# Side-chain choices in a minibinder against RatA

The starting design is a 70-residue minibinder modelled against the ribosome association toxin RatA from Vibrio cholerae serotype O1.

Target sequence: MKQVSRSALVSFSAEQMFHLVNDVARYPEFLPGCSGSCVLEQSEAHMVASVDVSKAGISKTFTTSNQLTPGVSIAMSLVDGPFKTLRGGWFFTPLDEAACKVELRLEFEFSSKMIELAFGKIFNELTSNMVNAFTRRAKQVYGE

Starting binder sequence: PTGFTNQELELAILRLLRRRNGGKPVVVIFEDDDPEPFESFKRQMAGNVSPRIEALVRELLEHRAARAAQ

The two are predicted to dock like this:
């Protein structure tokens, strides 16, 4: 079982950061390693979305079912992908009206050792860079 | 030590860093598995921190370490 846990303190509201992270259709514009995305289902409380990850001739797609609490959390569970298990989420804690803590927590296990050897580093780089990518995007979208 | 909660420390750190950044938005990133969390913080700021900010960050990191040990 592998784990990712990263957080950021940001000068943007929890609602602003929730919106950026939930805008999966725009991930290819700014998220390194993301070559595509698709929102398959969407409502105020739920989303099913796929993300394509590519680097160095290797390409994998994973699909998650996301339970949404607007401005508060995005809880993710695996629908399909190169994982035996994948679960976790994004959490947004207001610090004041224009600042929050953004947290990413993931637990996962790849489907096989072969997939881990071929894709593990690429996925680790994606998840390690996600928080930073979203904070940079926030400055671009909401910043001055 | 300040007696602040973790969230009070987080907000205080962010406000002081924003003030040092001319009021512009700032970001601080923490990883739970970081073996050198204070050095990683200083690297993110390119060494542009004050002793007051450093003290608050050390206190926050001590709180995080104490909670993990319990």
């Amino acid at each position: 079982m592998k784990q990712v846990s990263r957080s950021a303190l940001v000068s943007f509201s929890a609602e602003q950061m929730f919106h950026l992270v939930n805008d999966v259709a725009r991930y290819p514009e700014f998220l390194p390693g993301c070559s595509g995305s698709c929102v398959l289902e969407q409502s105020e409380a739920h989303m099913v979305a796929s993300v394509d990850v590519s680097k160095a001739g290797i390409s994998k797609t994973f699909t998650t079912s996301n339970q949404l609490t607007p401005g508060v959390s995005i809880a993710m569970s695996l629908v399909d992908g190169p994982f035996k298990t994948l679960r976790g989420g994004w959490f947004f804690t207001p610090l004041d009206e224009a600042a929050c803590k953004v947290e990413l927590r993931l637990e996962f296990e790849f489907s096989s050792k072969m997939i881990e050897l071929a894709f593990g580093k690429i996925f680790n780089e994606l998840t390690s860079n996600m928080v930073n990518a979203f904070t940079r995007r926030a400055k671009q979208v909401y910043g001055e | 030590p300040t007696g602040f909660t973790n969230q009070e420390l987080e907000l205080a750190i962010l406000r002081l860093l924003r003030r040092r950044n001319g009021g512009k938005p700032v970001v601080v990133i923490f990883e739970d598995d970081d073996p050198e969390p204070f050095e990683s913080f200083k690297r993110q700021m390119a060494g542009n921190v004050s002793p007051r900010i450093e003290a608050l960050v050390r206190e926050l990191l001590e709180h995080r370490a104490a909670r993990a040990a319990q």

The binder lays a strand along the edge of a target sheet, with backbone hydrogen bonds joining its Val26, Val28, Phe30 and Asp32 to target Ser11, Leu9, Ser7 and Ser5, respectively. Its first helix covers target Leu9, Val10 and Leu95. From this helix, Glu10 forms a salt bridge with target Lys101, and Arg15 with target Asp96.

Every structure and binding outcome described here is computed, not measured. Each trial is compared with the parent, the best design so far. Residues belong to the binder unless marked as the target's.

## Trial 1: R18L

Arg18, in the first helix, grazes target Ser11 and Ala98. Replacing it with leucine is predicted to boost binding slightly, and the variant becomes the parent. Leu18 only brushes target Ser11, so the contacts offer little explanation for the gain.

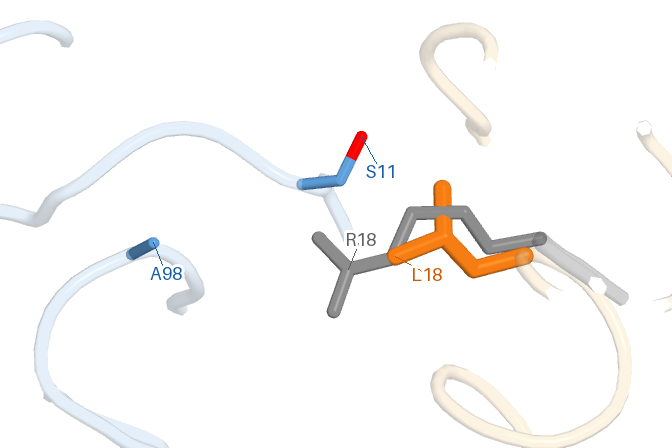
R18L beside target Ser11 and Ala98, with the old side chain gray, the new one orange and target residues blue. In every panel, a dashed line is a polar contact in that particular model; only those that persist from model to model count as bonds in the text.

## Trial 2: F30M

In the strand, Phe30 pairs with the backbone of target Ser7 and rests against target Leu9. With methionine, predicted binding is slightly weaker, and the parent stays. Met30 keeps both interactions, while Asp32 gains a salt bridge to target Arg105. A flexible chain may cover the target leucine less well than a ring in this background.

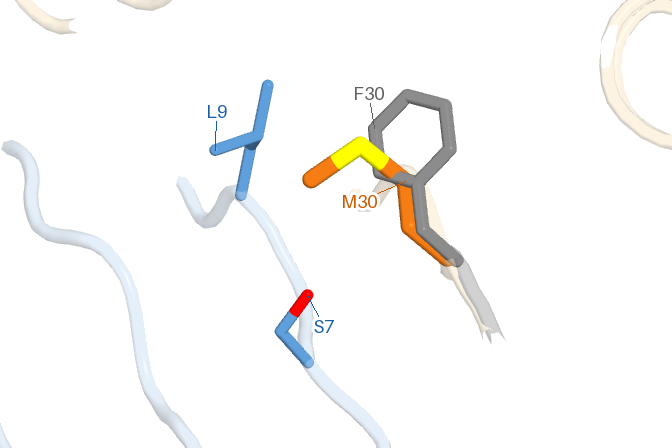
F30M with target Ser7 and Leu9.

## Trial 3: Q7A+L18R+K24R+V27T

In the helix, Gln7 lies against target Leu95 and Leu18 brushes target Ser11. Loop residue Lys24 has no lasting target contact, while strand residue Val27 meets target Val10, Thr135 and Lys139. Predicted binding is about the same, so the parent is retained.

Ala7 scarcely reaches target Leu95, Thr27 loses target Lys139, and Ile29 gains contact with target Arg6. These shifts may be minor or may offset one another.

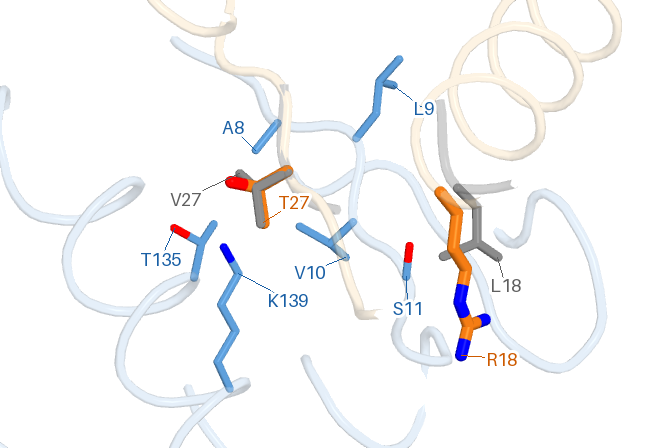
V27T and L18R with target Ala8, Leu9, Val10, Ser11, Thr135 and Lys139.

## Trial 4: I29L+E31R

Both positions lie in the strand, where Ile29 contacts target Asn132 and Glu31 forms a salt bridge with target Arg6. The variant is expected to be a stronger binder and becomes the parent.

Leu29 still meets target Asn132, and Leu18 settles against target Ser11. Arg31 lies against target Arg6, replacing an attractive pair with like charges. A better fit of Leu29 might outweigh that repulsion, but this trial cannot separate the mutations.

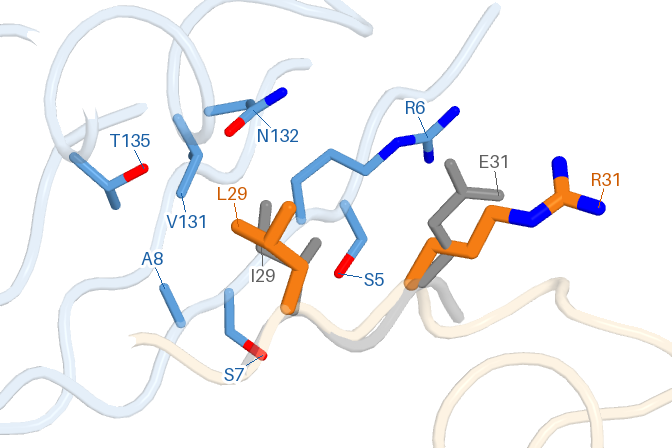
I29L and E31R with nearby target residues, including Arg6, Val131, Asn132 and Thr135.

## Trial 5: L18R

Leu18 now rests on target Ser11. Restoring arginine leaves predicted binding essentially unchanged, and leucine stays. Arg18 makes the same contact, perhaps through the hydrocarbon part of its side chain, and leucine's earlier slight advantage is not evident here.

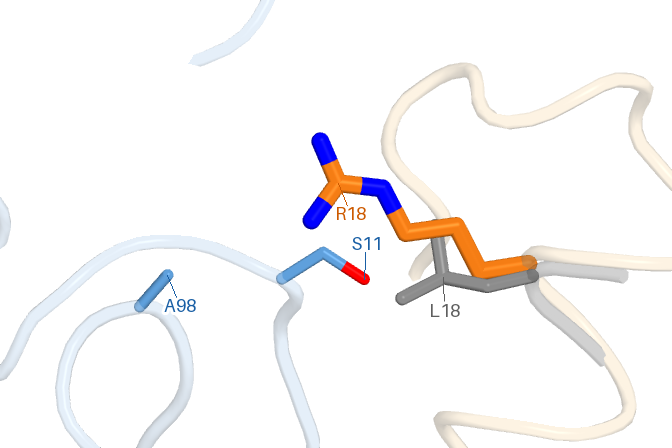
L18R near target Ser11 and Ala98.

## Trial 6: L18K

Lysine next replaces Leu18 against target Ser11. The variant is expected to bind about as well as the parent and is not carried forward. Lys18 only skims the serine, which suggests that close packing here contributes little.

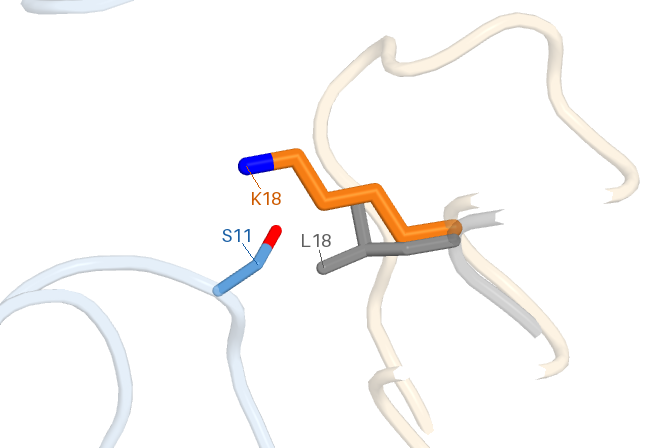
L18K beside target Ser11.

## Trial 7: N6E+K24R+V27A+F30M

Neither Asn6 in the helix nor Lys24 in the loop contacts the target consistently. Val27 touches target Val10, Thr135 and Lys139, and Phe30 covers target Leu9. Together the mutations are predicted to boost binding, and all four pass into the new parent.

Glu6 just reaches target Lys101, possibly adding a favorable charge nearby, while Arg24 remains free of the target. Ala27 retains only target Thr135, and Met30 preserves the contacts of phenylalanine. No single mutation can take the credit, and F30M alone was slightly unfavorable in an earlier parent.

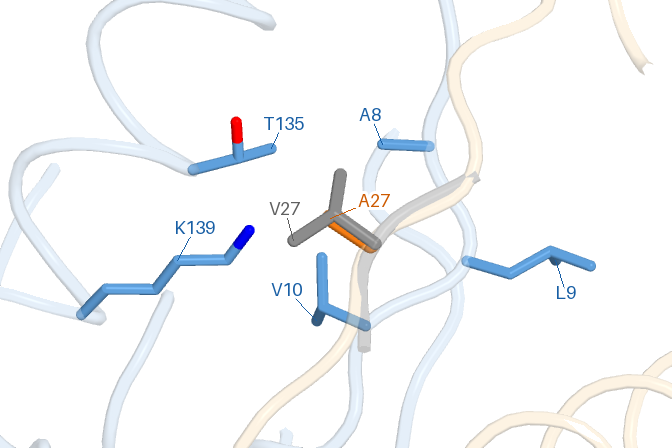
V27A with target Ala8, Leu9, Val10, Thr135 and Lys139.

## Trial 8: P1S+R19A

Pro1 at the amino terminus and Arg19 in the first helix make no sustained contact with RatA. Predicted binding hardly moves, and the parent is kept. Neither replacement engages the target, and a new contact between Arg24 and target Glu144 brings no apparent benefit.

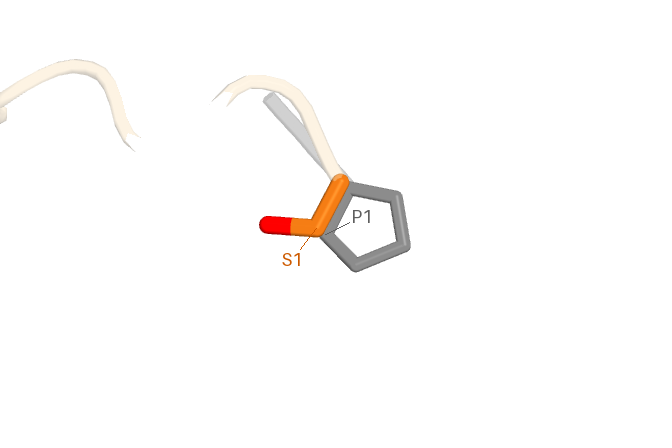
P1S, with no target residue close enough to draw.

## Trial 9: A12E

Ala12 belongs to the first helix but lies outside the interface. Glutamate is predicted to leave binding much as it is, so alanine remains. Glu12 also finds no target partner, which probably explains why its charge is tolerated.

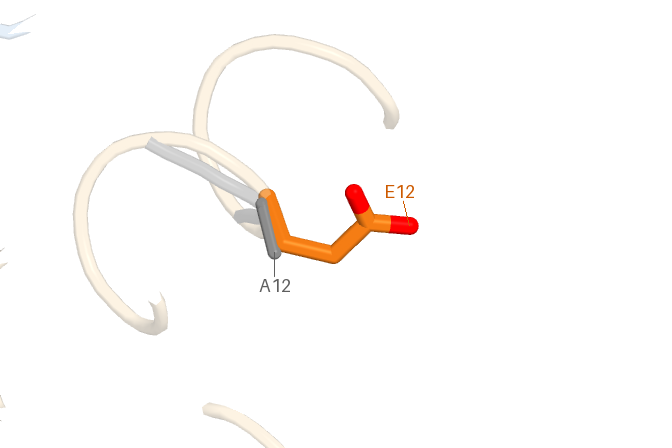
A12E, with no target residue within drawing range.

## Trial 10: R31E

Arg31 lies against the like-charged target Arg6. With glutamate restored, predicted binding is about the same, and the parent stands.

Glu31 regains its salt bridge to target Arg6, but Asp33 loses its own bridge to that residue, so one acid may simply substitute for another. This result also points toward I29L as the source of the gain in trial 4, although the background has since changed.

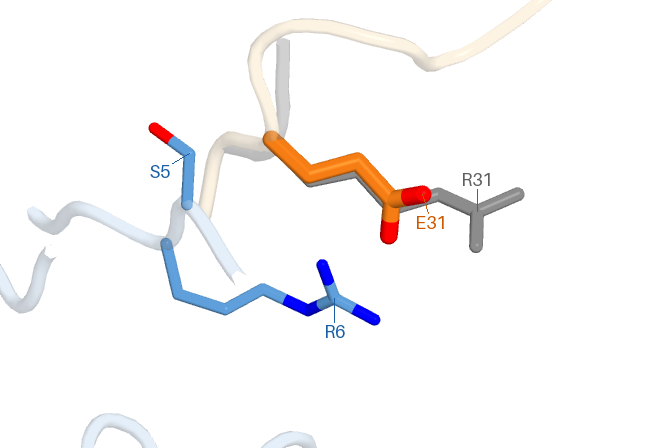
R31E with target Ser5 and Arg6.

## Trial 11: A27T+V28I+M30F+R31D

Along the strand, Ala27 touches target Thr135, Val28 pairs with the backbone of target Leu9, Met30 rests on that leucine, and Arg31 meets target Arg6. No appreciable change in binding is predicted, and the mutations are set aside.

Thr27 adds contact with target Val10, and Ile28 with target Leu9. Asp31 bridges to target Arg6 as Asp33 lets go, and Gln7 loses its packing against target Leu95. These and other gains and losses may roughly cancel.

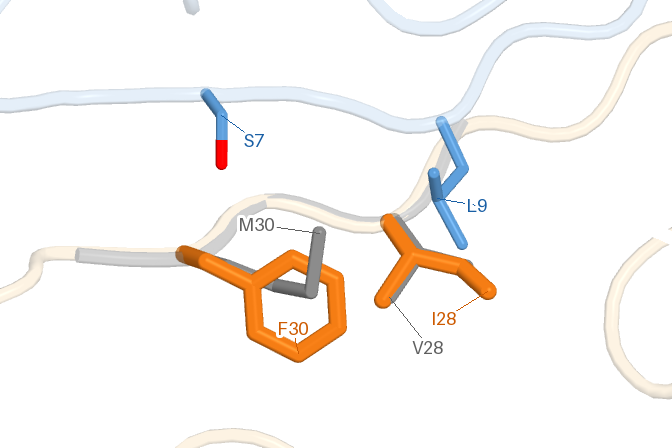
M30F and V28I with target Ser7 and Leu9.

## Trial 12: A27T+M30F+D32E+F38M

Ala27 and Met30 contact target Thr135 and Leu9, respectively. Loop residue Asp32 hydrogen-bonds to target Ser5, while Phe38 in the second helix is outside the interface. This combination is predicted to diminish binding and is not kept.

Thr27 reaches target Val10, Glu32 bonds to target Ser5 backbone to backbone, and Asp33 loses its bridge to target Arg6. That loss could contribute, as could altered packing within the binder around Met38.

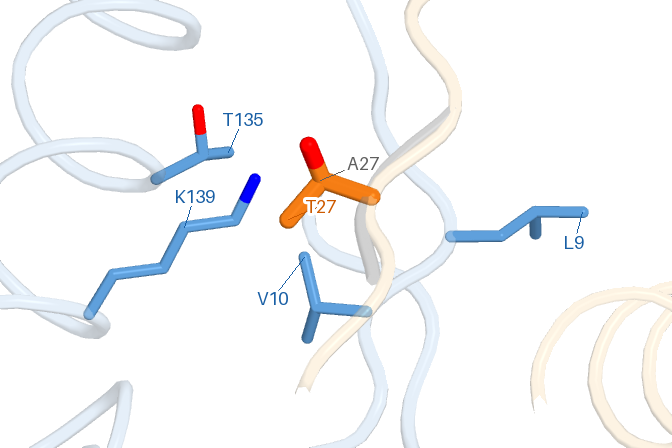
A27T with target Leu9, Val10, Thr135 and Lys139.

## Trial 13: L18R+A27T+M30F+D32E

The same replacements of Ala27, Met30 and Asp32, facing target Thr135, Leu9 and Ser5, now accompany a change at Leu18, beside target Ser11. Predicted binding is level with that of the parent, which stays.

The shared mutations make the same contacts as in trial 12, and Arg18 rests on target Ser11, but the Asp33 bridge survives. Since L18R alone was neutral, the comparison suggests that F38M was the liability, though it is never tested singly.

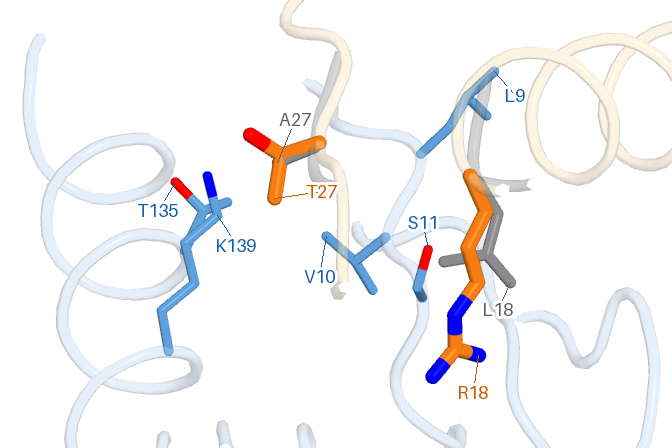
A27T and L18R with target Leu9, Val10, Ser11, Thr135 and Lys139.

## Trial 14: E10W+D32W

Glu10 lies across target Leu9 and Leu95 while pairing with target Lys101, and Asp32 hydrogen-bonds to target Ser5. The double tryptophan variant is expected to be a far weaker binder, and the parent is retained.

Trp10 touches the leucines but loses the lysine. Gln7 and Met30 also lose their packing against target Leu95 and Leu9, although Trp32 contacts target Ser5, Arg6 and Ser7. The missing salt bridge and added bulk are plausible causes, with each mutation's share unresolved.

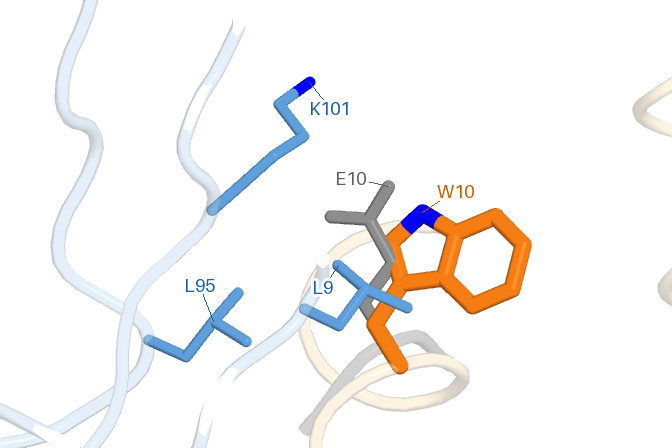
E10W with target Leu9, Leu95 and Lys101.

## Trial 15: A27T+M30F+P37Q+L61V

Ala27 and Met30 sit against target Thr135 and Leu9, whereas Pro37 and Leu61, in the second and third helices, have no regular target partner. Predicted binding is weaker, so the parent stays.

Thr27 adds target Val10 and Phe30 now leans on target Ser7, but Gln7 slips from target Leu95 and Asp32 rearranges its hydrogen bonds. Because A27T+M30F also appears in neutral variants, the helix mutations may be acting indirectly through the binder's fold.

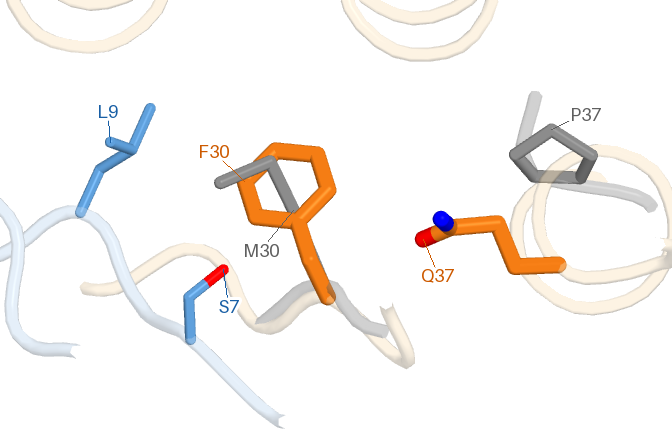
M30F and P37Q, shown with target Ser7 and Leu9.

## Trial 16: E10Y+V28L

Glu10 supplies the salt bridge to target Lys101, and Val28 pairs with the backbone of target Leu9. These mutations are predicted to diminish binding and are not adopted.

Tyr10 keeps the neighbors of glutamate but cannot form its salt bridge, while Leu28 adds packing against target Leu9. Gln7 loses target Leu95, Asp33 loses its bridge to target Arg6, and Asp32 approaches the like-charged target Glu103. As in trial 14, an aromatic residue seems a poor substitute for Glu10, though the accompanying mutation may contribute.

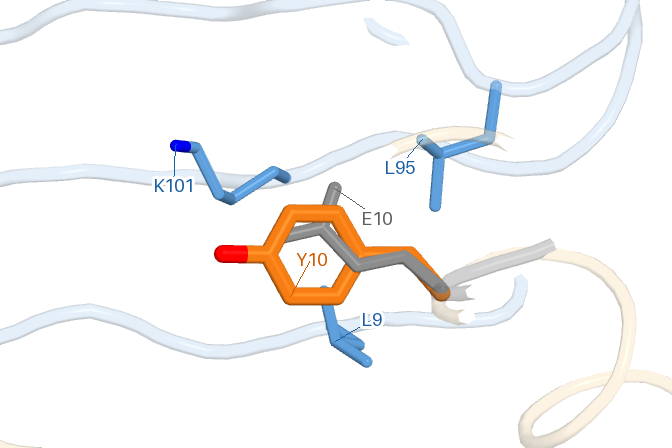
E10Y with target Leu9, Leu95 and Lys101.

## The final design

The best design is the variant from trial 7, carrying N6E+R18L+K24R+V27A+I29L+F30M+E31R. Its predicted binding is far stronger than that of the start, and its interface is modelled with confidence.

Final binder sequence: PTGFTEQELELAILRLLLRRNGGRPVAVLMRDDDPEPFESFKRQMAGNVSPRIEALVRELLEHRAARAAQ

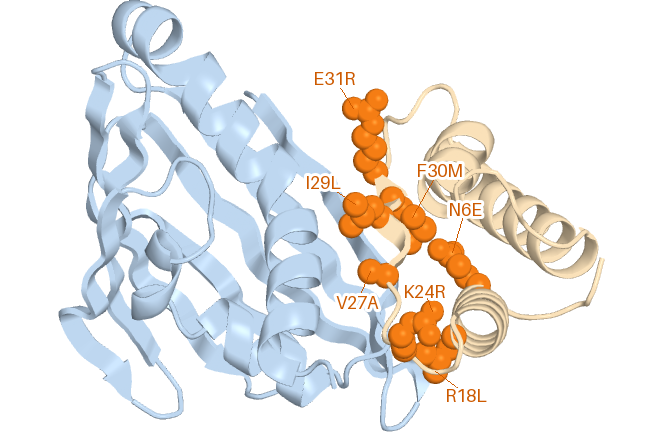
The final complex, with the target pale blue, the binder pale orange and side chains that differ from the start as orange spheres.

## What RatA wants from a binder

The predictions favor a strand paired with target Ser7, Leu9 and Ser11 through the backbones of binder positions 30, 28 and 26. Beside it, Gln7, Leu11 and Leu14 cover the hydrophobic patch of target Leu9, Val10 and Leu95. An acid at position 10 complements target Lys101, and Arg15, never varied here, complements target Asp96.

Along the strand, the favored combination is a small alanine at 27, leucine at 29 against target Asn132, and methionine at 30 over target Leu9, although threonine at 27 with phenylalanine at 30 can be tolerated. Asp32 hydrogen-bonds to target Ser5, and an acid at either 31 or 33 can pair with target Arg6. Position 18 accepts leucine or a long basic side chain.

The predictions argue against bulky aromatics at positions 10 and 32 and against disturbing Pro37, Phe38 or Leu61 in the supporting helices, though each of these cautions comes from mutations made in combination.